# Refining a nanobody against a DUF1828 protein

The target was a DUF1828 domain-containing protein from Aeromonadaceae, possibly a single domain of it.

Target sequence: MLNRQCDYVLTGESPVHAHIVVNPTGWLEVEIAERGQCFVAELDKVFFRRGEQGMQLVCECAARQVSLSLESQDAFELYRMIDDARQELECLMCDL

Starting nanobody: EVQLVESGGGLVQAGGSLRLSCVASGIIIRTNTMAWYRQPPGNERDWVATIEGGRTHYADSVKGRFTVSRDNAKNTLYLQMNSLEPEDTATYYCWDFRSDIWGQGTLVTVSS

The site combined target strands (V46 to R50, M55, E60), a helical face (A75, F76, Y79, R80, D83, R86) and nearby loops. Numbering runs sequentially along each chain rather than following an antibody scheme, and every replacement was in the binder. All structures and outcomes here are model predictions, untested by experiment.

## 1. H57N

H57N vs. the running best, at this point the starting nanobody: predicted to be weaker. In CDR2, H57 had rested against target F47. The smaller, polar asparagine may have covered that ring poorly, but the candidate gave no reliable complex to inspect.

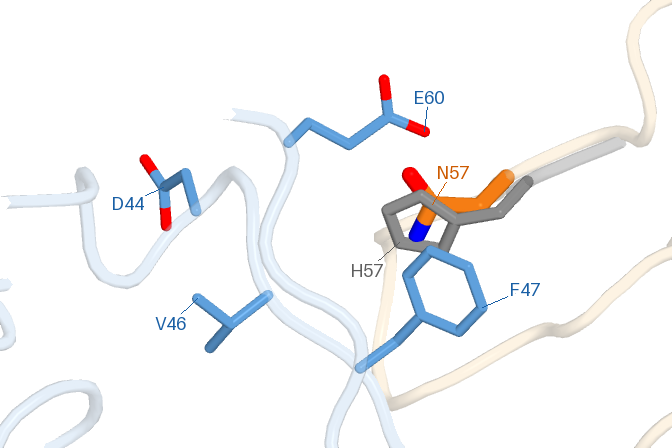
H57N near target F47 and E60, with the old side chain gray, the new one orange and target residues blue. The close-ups each come from a single predicted structure, whose polar contacts are dashed; the text goes by what most predictions agree on, which may be fewer bonds.

## 2. T31Y, T33Y and E52S

Against the target, the T31Y, T33Y and E52S form was predicted to perform far worse than the running best. Both CDR1 threonines had grazed target Y79, while E52 in CDR2 had formed a salt bridge with target R86. Serine cannot supply that charge, but with three replacements and an uncertain binding geometry, the cause remained open.

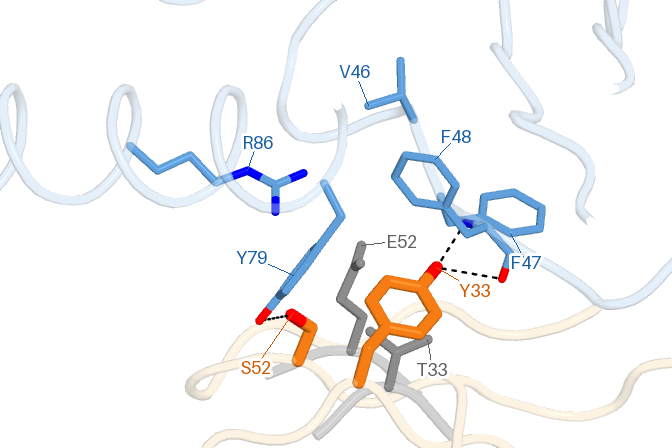
E52S and T33Y near target F48, Y79 and R86.

## 3. T33I, F97Y and D100E

When T33I, F97Y and D100E went into the binder, predicted affinity fell steeply. In CDR3, F97 had nestled among target F48, M55, A75, F76 and Y79, and D100 had paired with target R50. Even these conservative changes, together with the one in CDR1, left no dependable model of the complex.

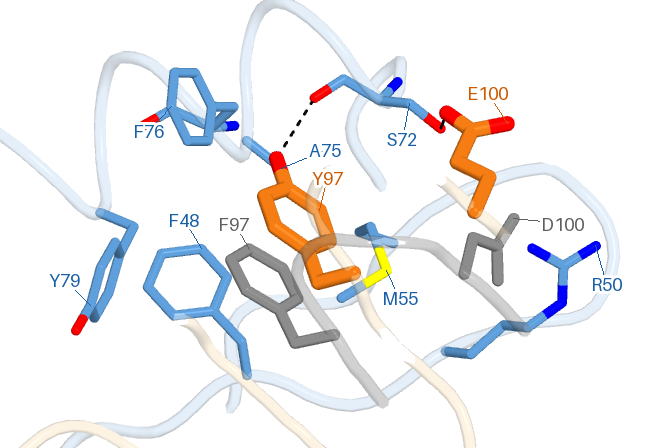
F97Y and D100E near target R50, M55, F76 and Y79.

## 4. E52G

With E52G introduced, binding was predicted to weaken, and the binder's placement became uncertain. Glycine has no side chain to lean on target Y79 or pair with target R86, which probably explained the decline.

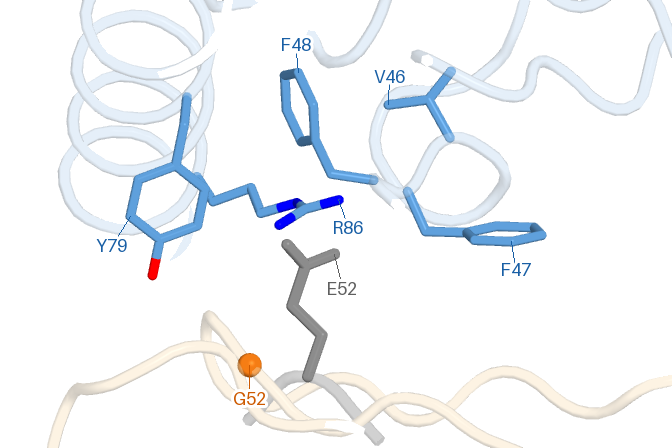
E52G near target Y79 and R86.

## 5. D100Y

D100Y was strongly unfavorable for predicted binding. Aspartate had touched target M55 and offset the positive charge of target R50. A bulky, neutral tyrosine cannot form that salt bridge, a plausible cause, although no trustworthy complex emerged.

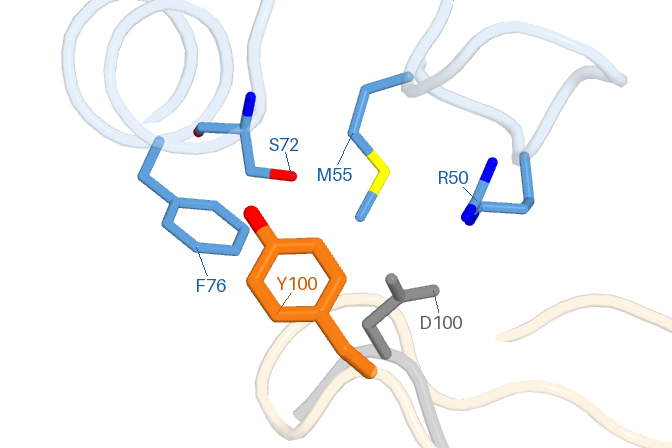
D100Y, laid onto the earlier design's pose, near target R50 and M55.

## 6. F97W

F97W vs. the running best: predicted to be far weaker. The model could not settle on a binding arrangement. Tryptophan's double ring may have been too large for the hydrophobic pocket that held phenylalanine.

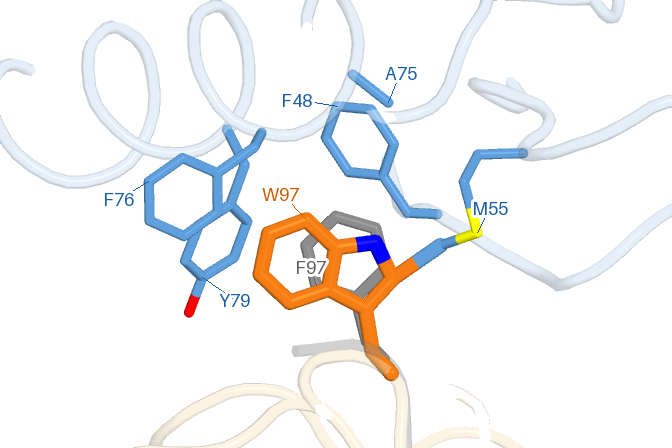
F97W among target F48, M55, A75, F76 and Y79.

## 7. F97L

The F97L form was predicted to perform far worse than the running best, again without a credible placement. Leucine is hydrophobic but smaller and lacks a flat ring, suggesting that the pocket needed the right shape as well as a nonpolar occupant.

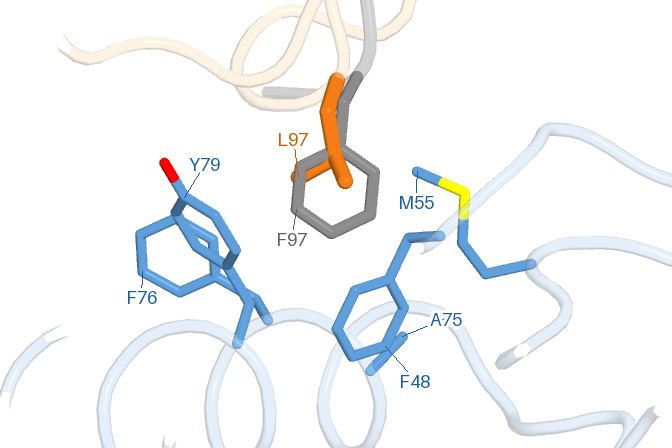
F97L among target F48, M55, A75, F76 and Y79.

## 8. I28N, T31Y and E52T

When I28N, T31Y and E52T went in together, predicted affinity roughly held, and the running best stayed unchanged. Position 28 in CDR1 made no lasting target contact either way. Y31 gained a backbone hydrogen bond to target Y79, while T52 lost the salt bridge and only brushed target Y79 and R86. Gain and loss may have cancelled.

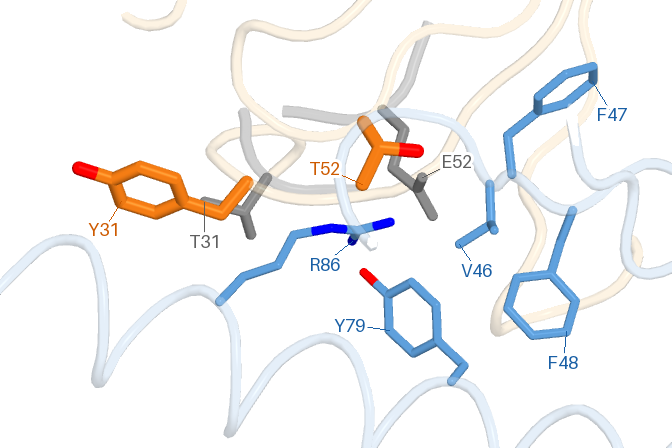
E52T and T31Y near target Y79 and R86.

## 9. E52D

With E52D introduced, binding was predicted to improve, and this candidate became the running best. Aspartate kept the salt bridge to target R86 while giving up glutamate's packing on target Y79 in this model. The shorter, less flexible side chain may have held the same charge pair at a lower cost in freedom of movement.

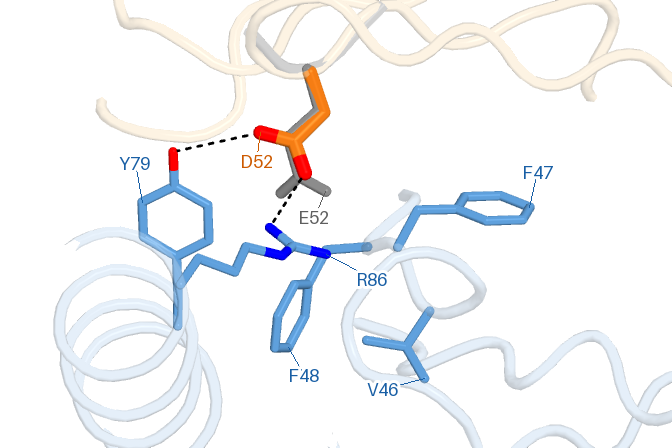
E52D near target Y79 and R86.

## 10. F97G

F97G was strongly unfavorable for predicted binding. Glycine lost target F48 and Y79 and only skimmed target M55 and F76, while binder D100 also lost its packing on target M55. Emptying the pocket apparently loosened the neighboring part of CDR3 too.

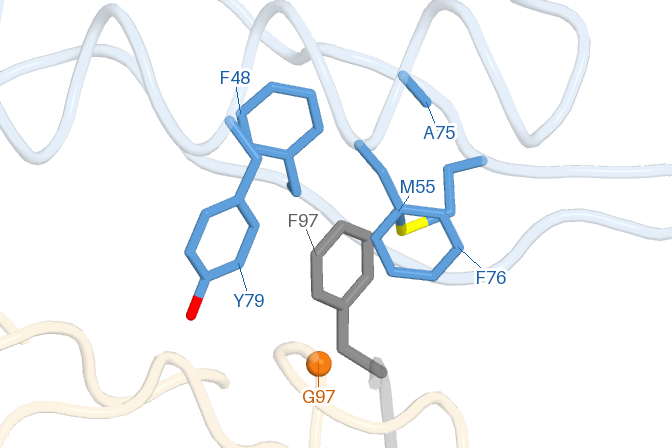
F97G among target F48, M55, F76 and Y79.

## 11. H57F

H57F vs. the running best: predicted to be stronger, so it was carried forward with D52. Histidine had touched target F47 and, in the running best, hydrogen-bonded to target E60. Phenylalanine gave up that bond but lay against target K45, F47 and E60. Broader nonpolar coverage seemed to matter more here, consistent with the earlier asparagine result.

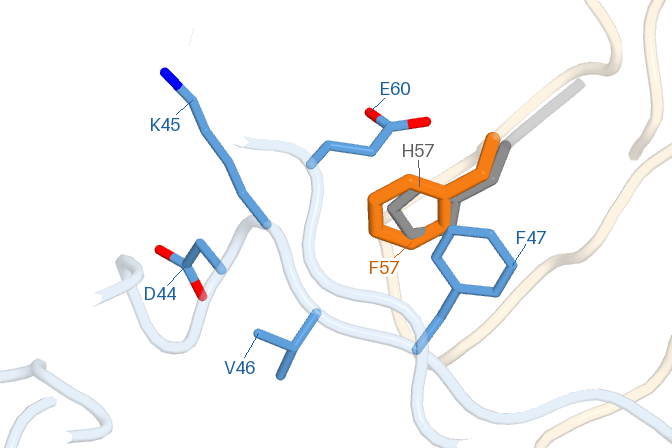
H57F near target K45, F47 and E60.

## 12. N32R, T33L and R98F

The N32R, T33L and R98F form was predicted to outperform the running best, and all three replacements were kept. In CDR1, L33 turned threonine's glancing contacts with target F48 and Y79 into real packing, whereas R32 lost asparagine's faint touch on target Y79. In CDR3, R98 had only grazed target F76, but F98 settled against target F76, Y79 and R80. Fuller burial of the aromatic patch was a likely explanation, though no replacement was tested alone.

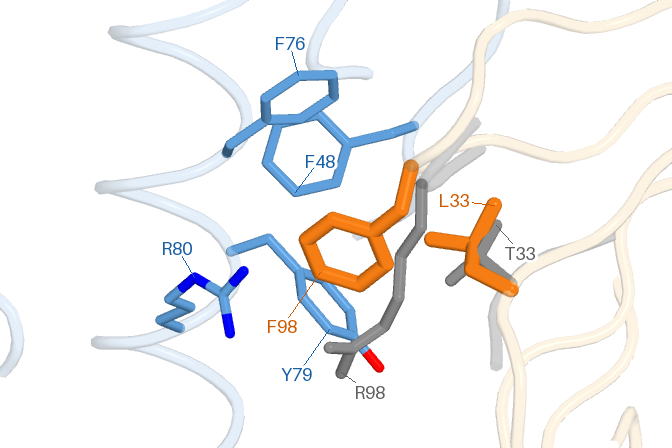
R98F and T33L near target F48, F76, Y79 and R80.

## 13. R55G, F97L and D100E

When R55G, F97L and D100E went into the binder, predicted affinity dropped sharply and no convincing complex remained. Glycine removed a CDR2 salt bridge to target D44, along with a like-charge approach to target R86, and glutamate lengthened the partner of target R50. F97L had already fared badly alone, so the other two could not be judged.

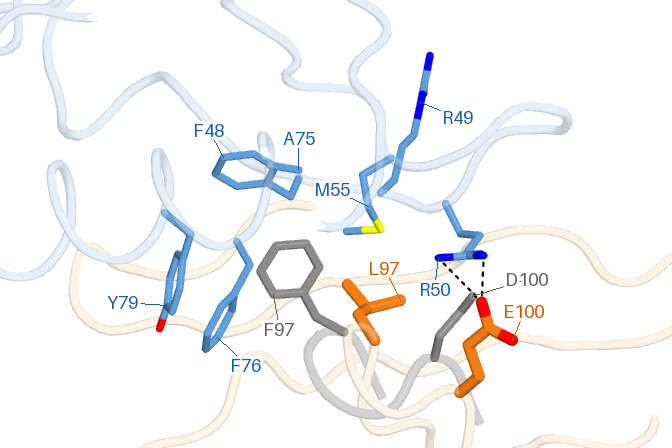
F97L and D100E near target F48, R50, M55 and Y79.

## 14. L33H, D52N and F57M

With L33H, D52N and F57M introduced, binding was predicted to weaken greatly. H33 gained a hydrogen bond to the backbone of target F48 but left target Y79. N52 retained the hydrogen bond that D52 had by then made to target Y79, yet lost the salt bridge to target R86. M57 touched only target F47, where phenylalanine had also covered target K45 and V46. The new bond apparently could not offset the combined losses.

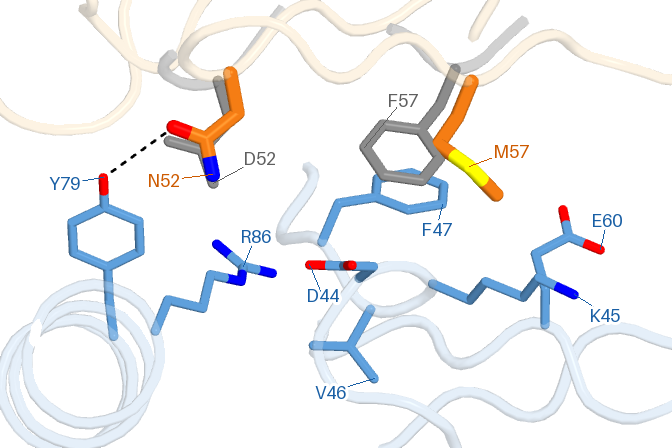
F57M and D52N near target K45, F47, Y79 and R86.

## 15. T50A, F97I and F98L

Together, T50A, F97I and F98L were strongly unfavorable for predicted binding. A50 in CDR2 no longer reached target F47, I97 lost target A75 and F76, and L98 kept only target Y79. Binder L33 gained a backbone hydrogen bond to target Y79, but binder D52, W95 and D100 each lost some packing, and D52 approached the like-charged target D83. Shrinking three side chains seemed to unsettle the wider interface.

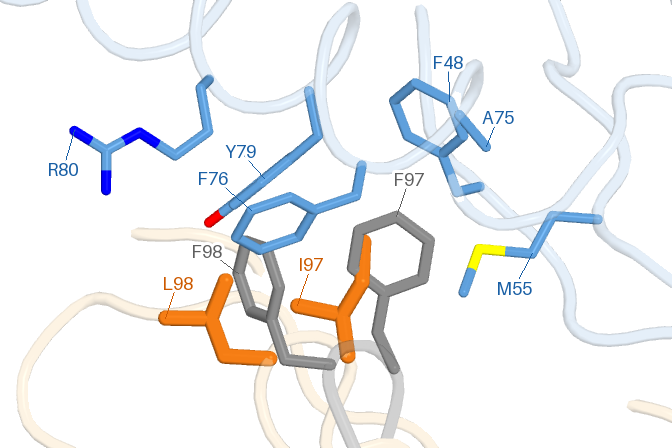
F97I and F98L near target A75, F76, Y79 and R80.

## 16. D100P

D100P vs. the running best: predicted to be far weaker. Proline made no stable target contact, giving up both the salt bridge to target R50 and the packing on target M55. As with tyrosine, the missing charge was a likely cause, and proline may also have constrained the loop.

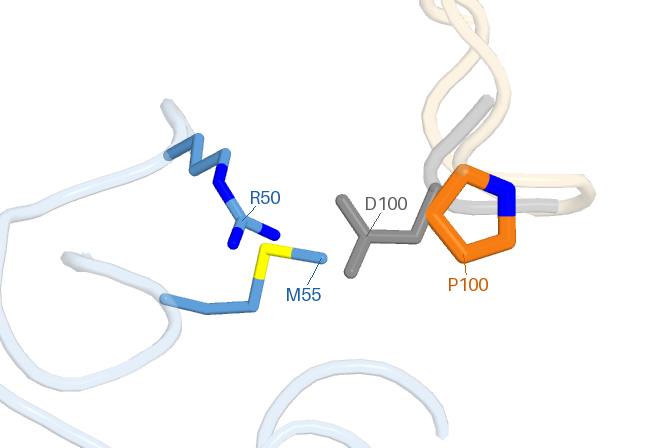
D100P near target R50 and M55.

## 17. F97Y

The F97Y form was predicted to perform worse than the running best. Tyrosine kept all the pocket contacts and added a hydrogen bond to the backbone of target A75, while framework residue Y37 lost its packing on target R50. The contacts did not fully explain the result, but burying a hydroxyl may have cost more than the bond returned.

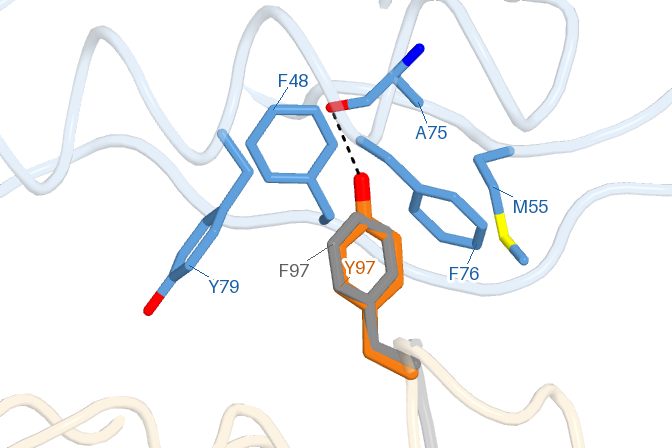
F97Y among target F48, M55, A75, F76 and Y79.

## What the predictions favor

The best design was candidate 12, carrying N32R, T33L, E52D, H57F and R98F. It was predicted to bind far better than the starting nanobody, with a confidently modelled interface.

Final sequence: EVQLVESGGGLVQAGGSLRLSCVASGIIIRTRLMAWYRQPPGNERDWVATIDGGRTFYADSVKGRFTVSRDNAKNTLYLQMNSLEPEDTATYYCWDFFSDIWGQGTLVTVSS

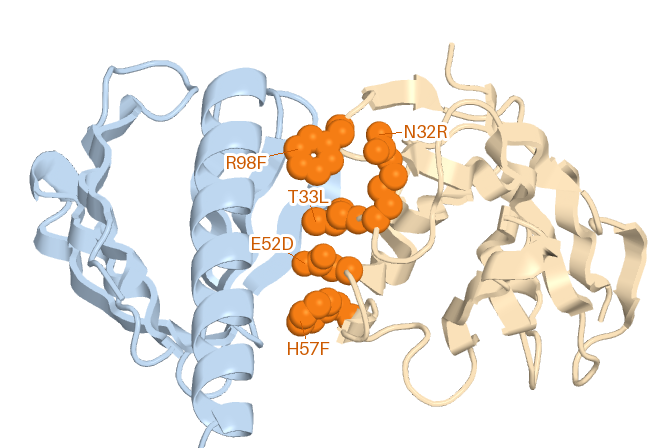
The final complex, with the target pale blue, the binder pale orange and the side chains that differ from the start as orange spheres.

The predictions favored phenylalanine at binder position 97, in the pocket formed by target F48, M55, A75, F76 and Y79. Larger, smaller and more polar substitutes all fared worse. Around it, they favored nonpolar coverage: F57 over target F47 and, as part of a joint change, L33 and F98 around target Y79. Binder Y37, W47, T50, W95 and W102 lined the target strands, but were never varied individually.

At the edges, the predictions favored short acidic side chains facing arginines, with binder D52 against target R86 and binder D100 against target R50. They argued against removing those charges, shrinking the hydrophobic contacts, or trading close packing for an extra hydrogen bond.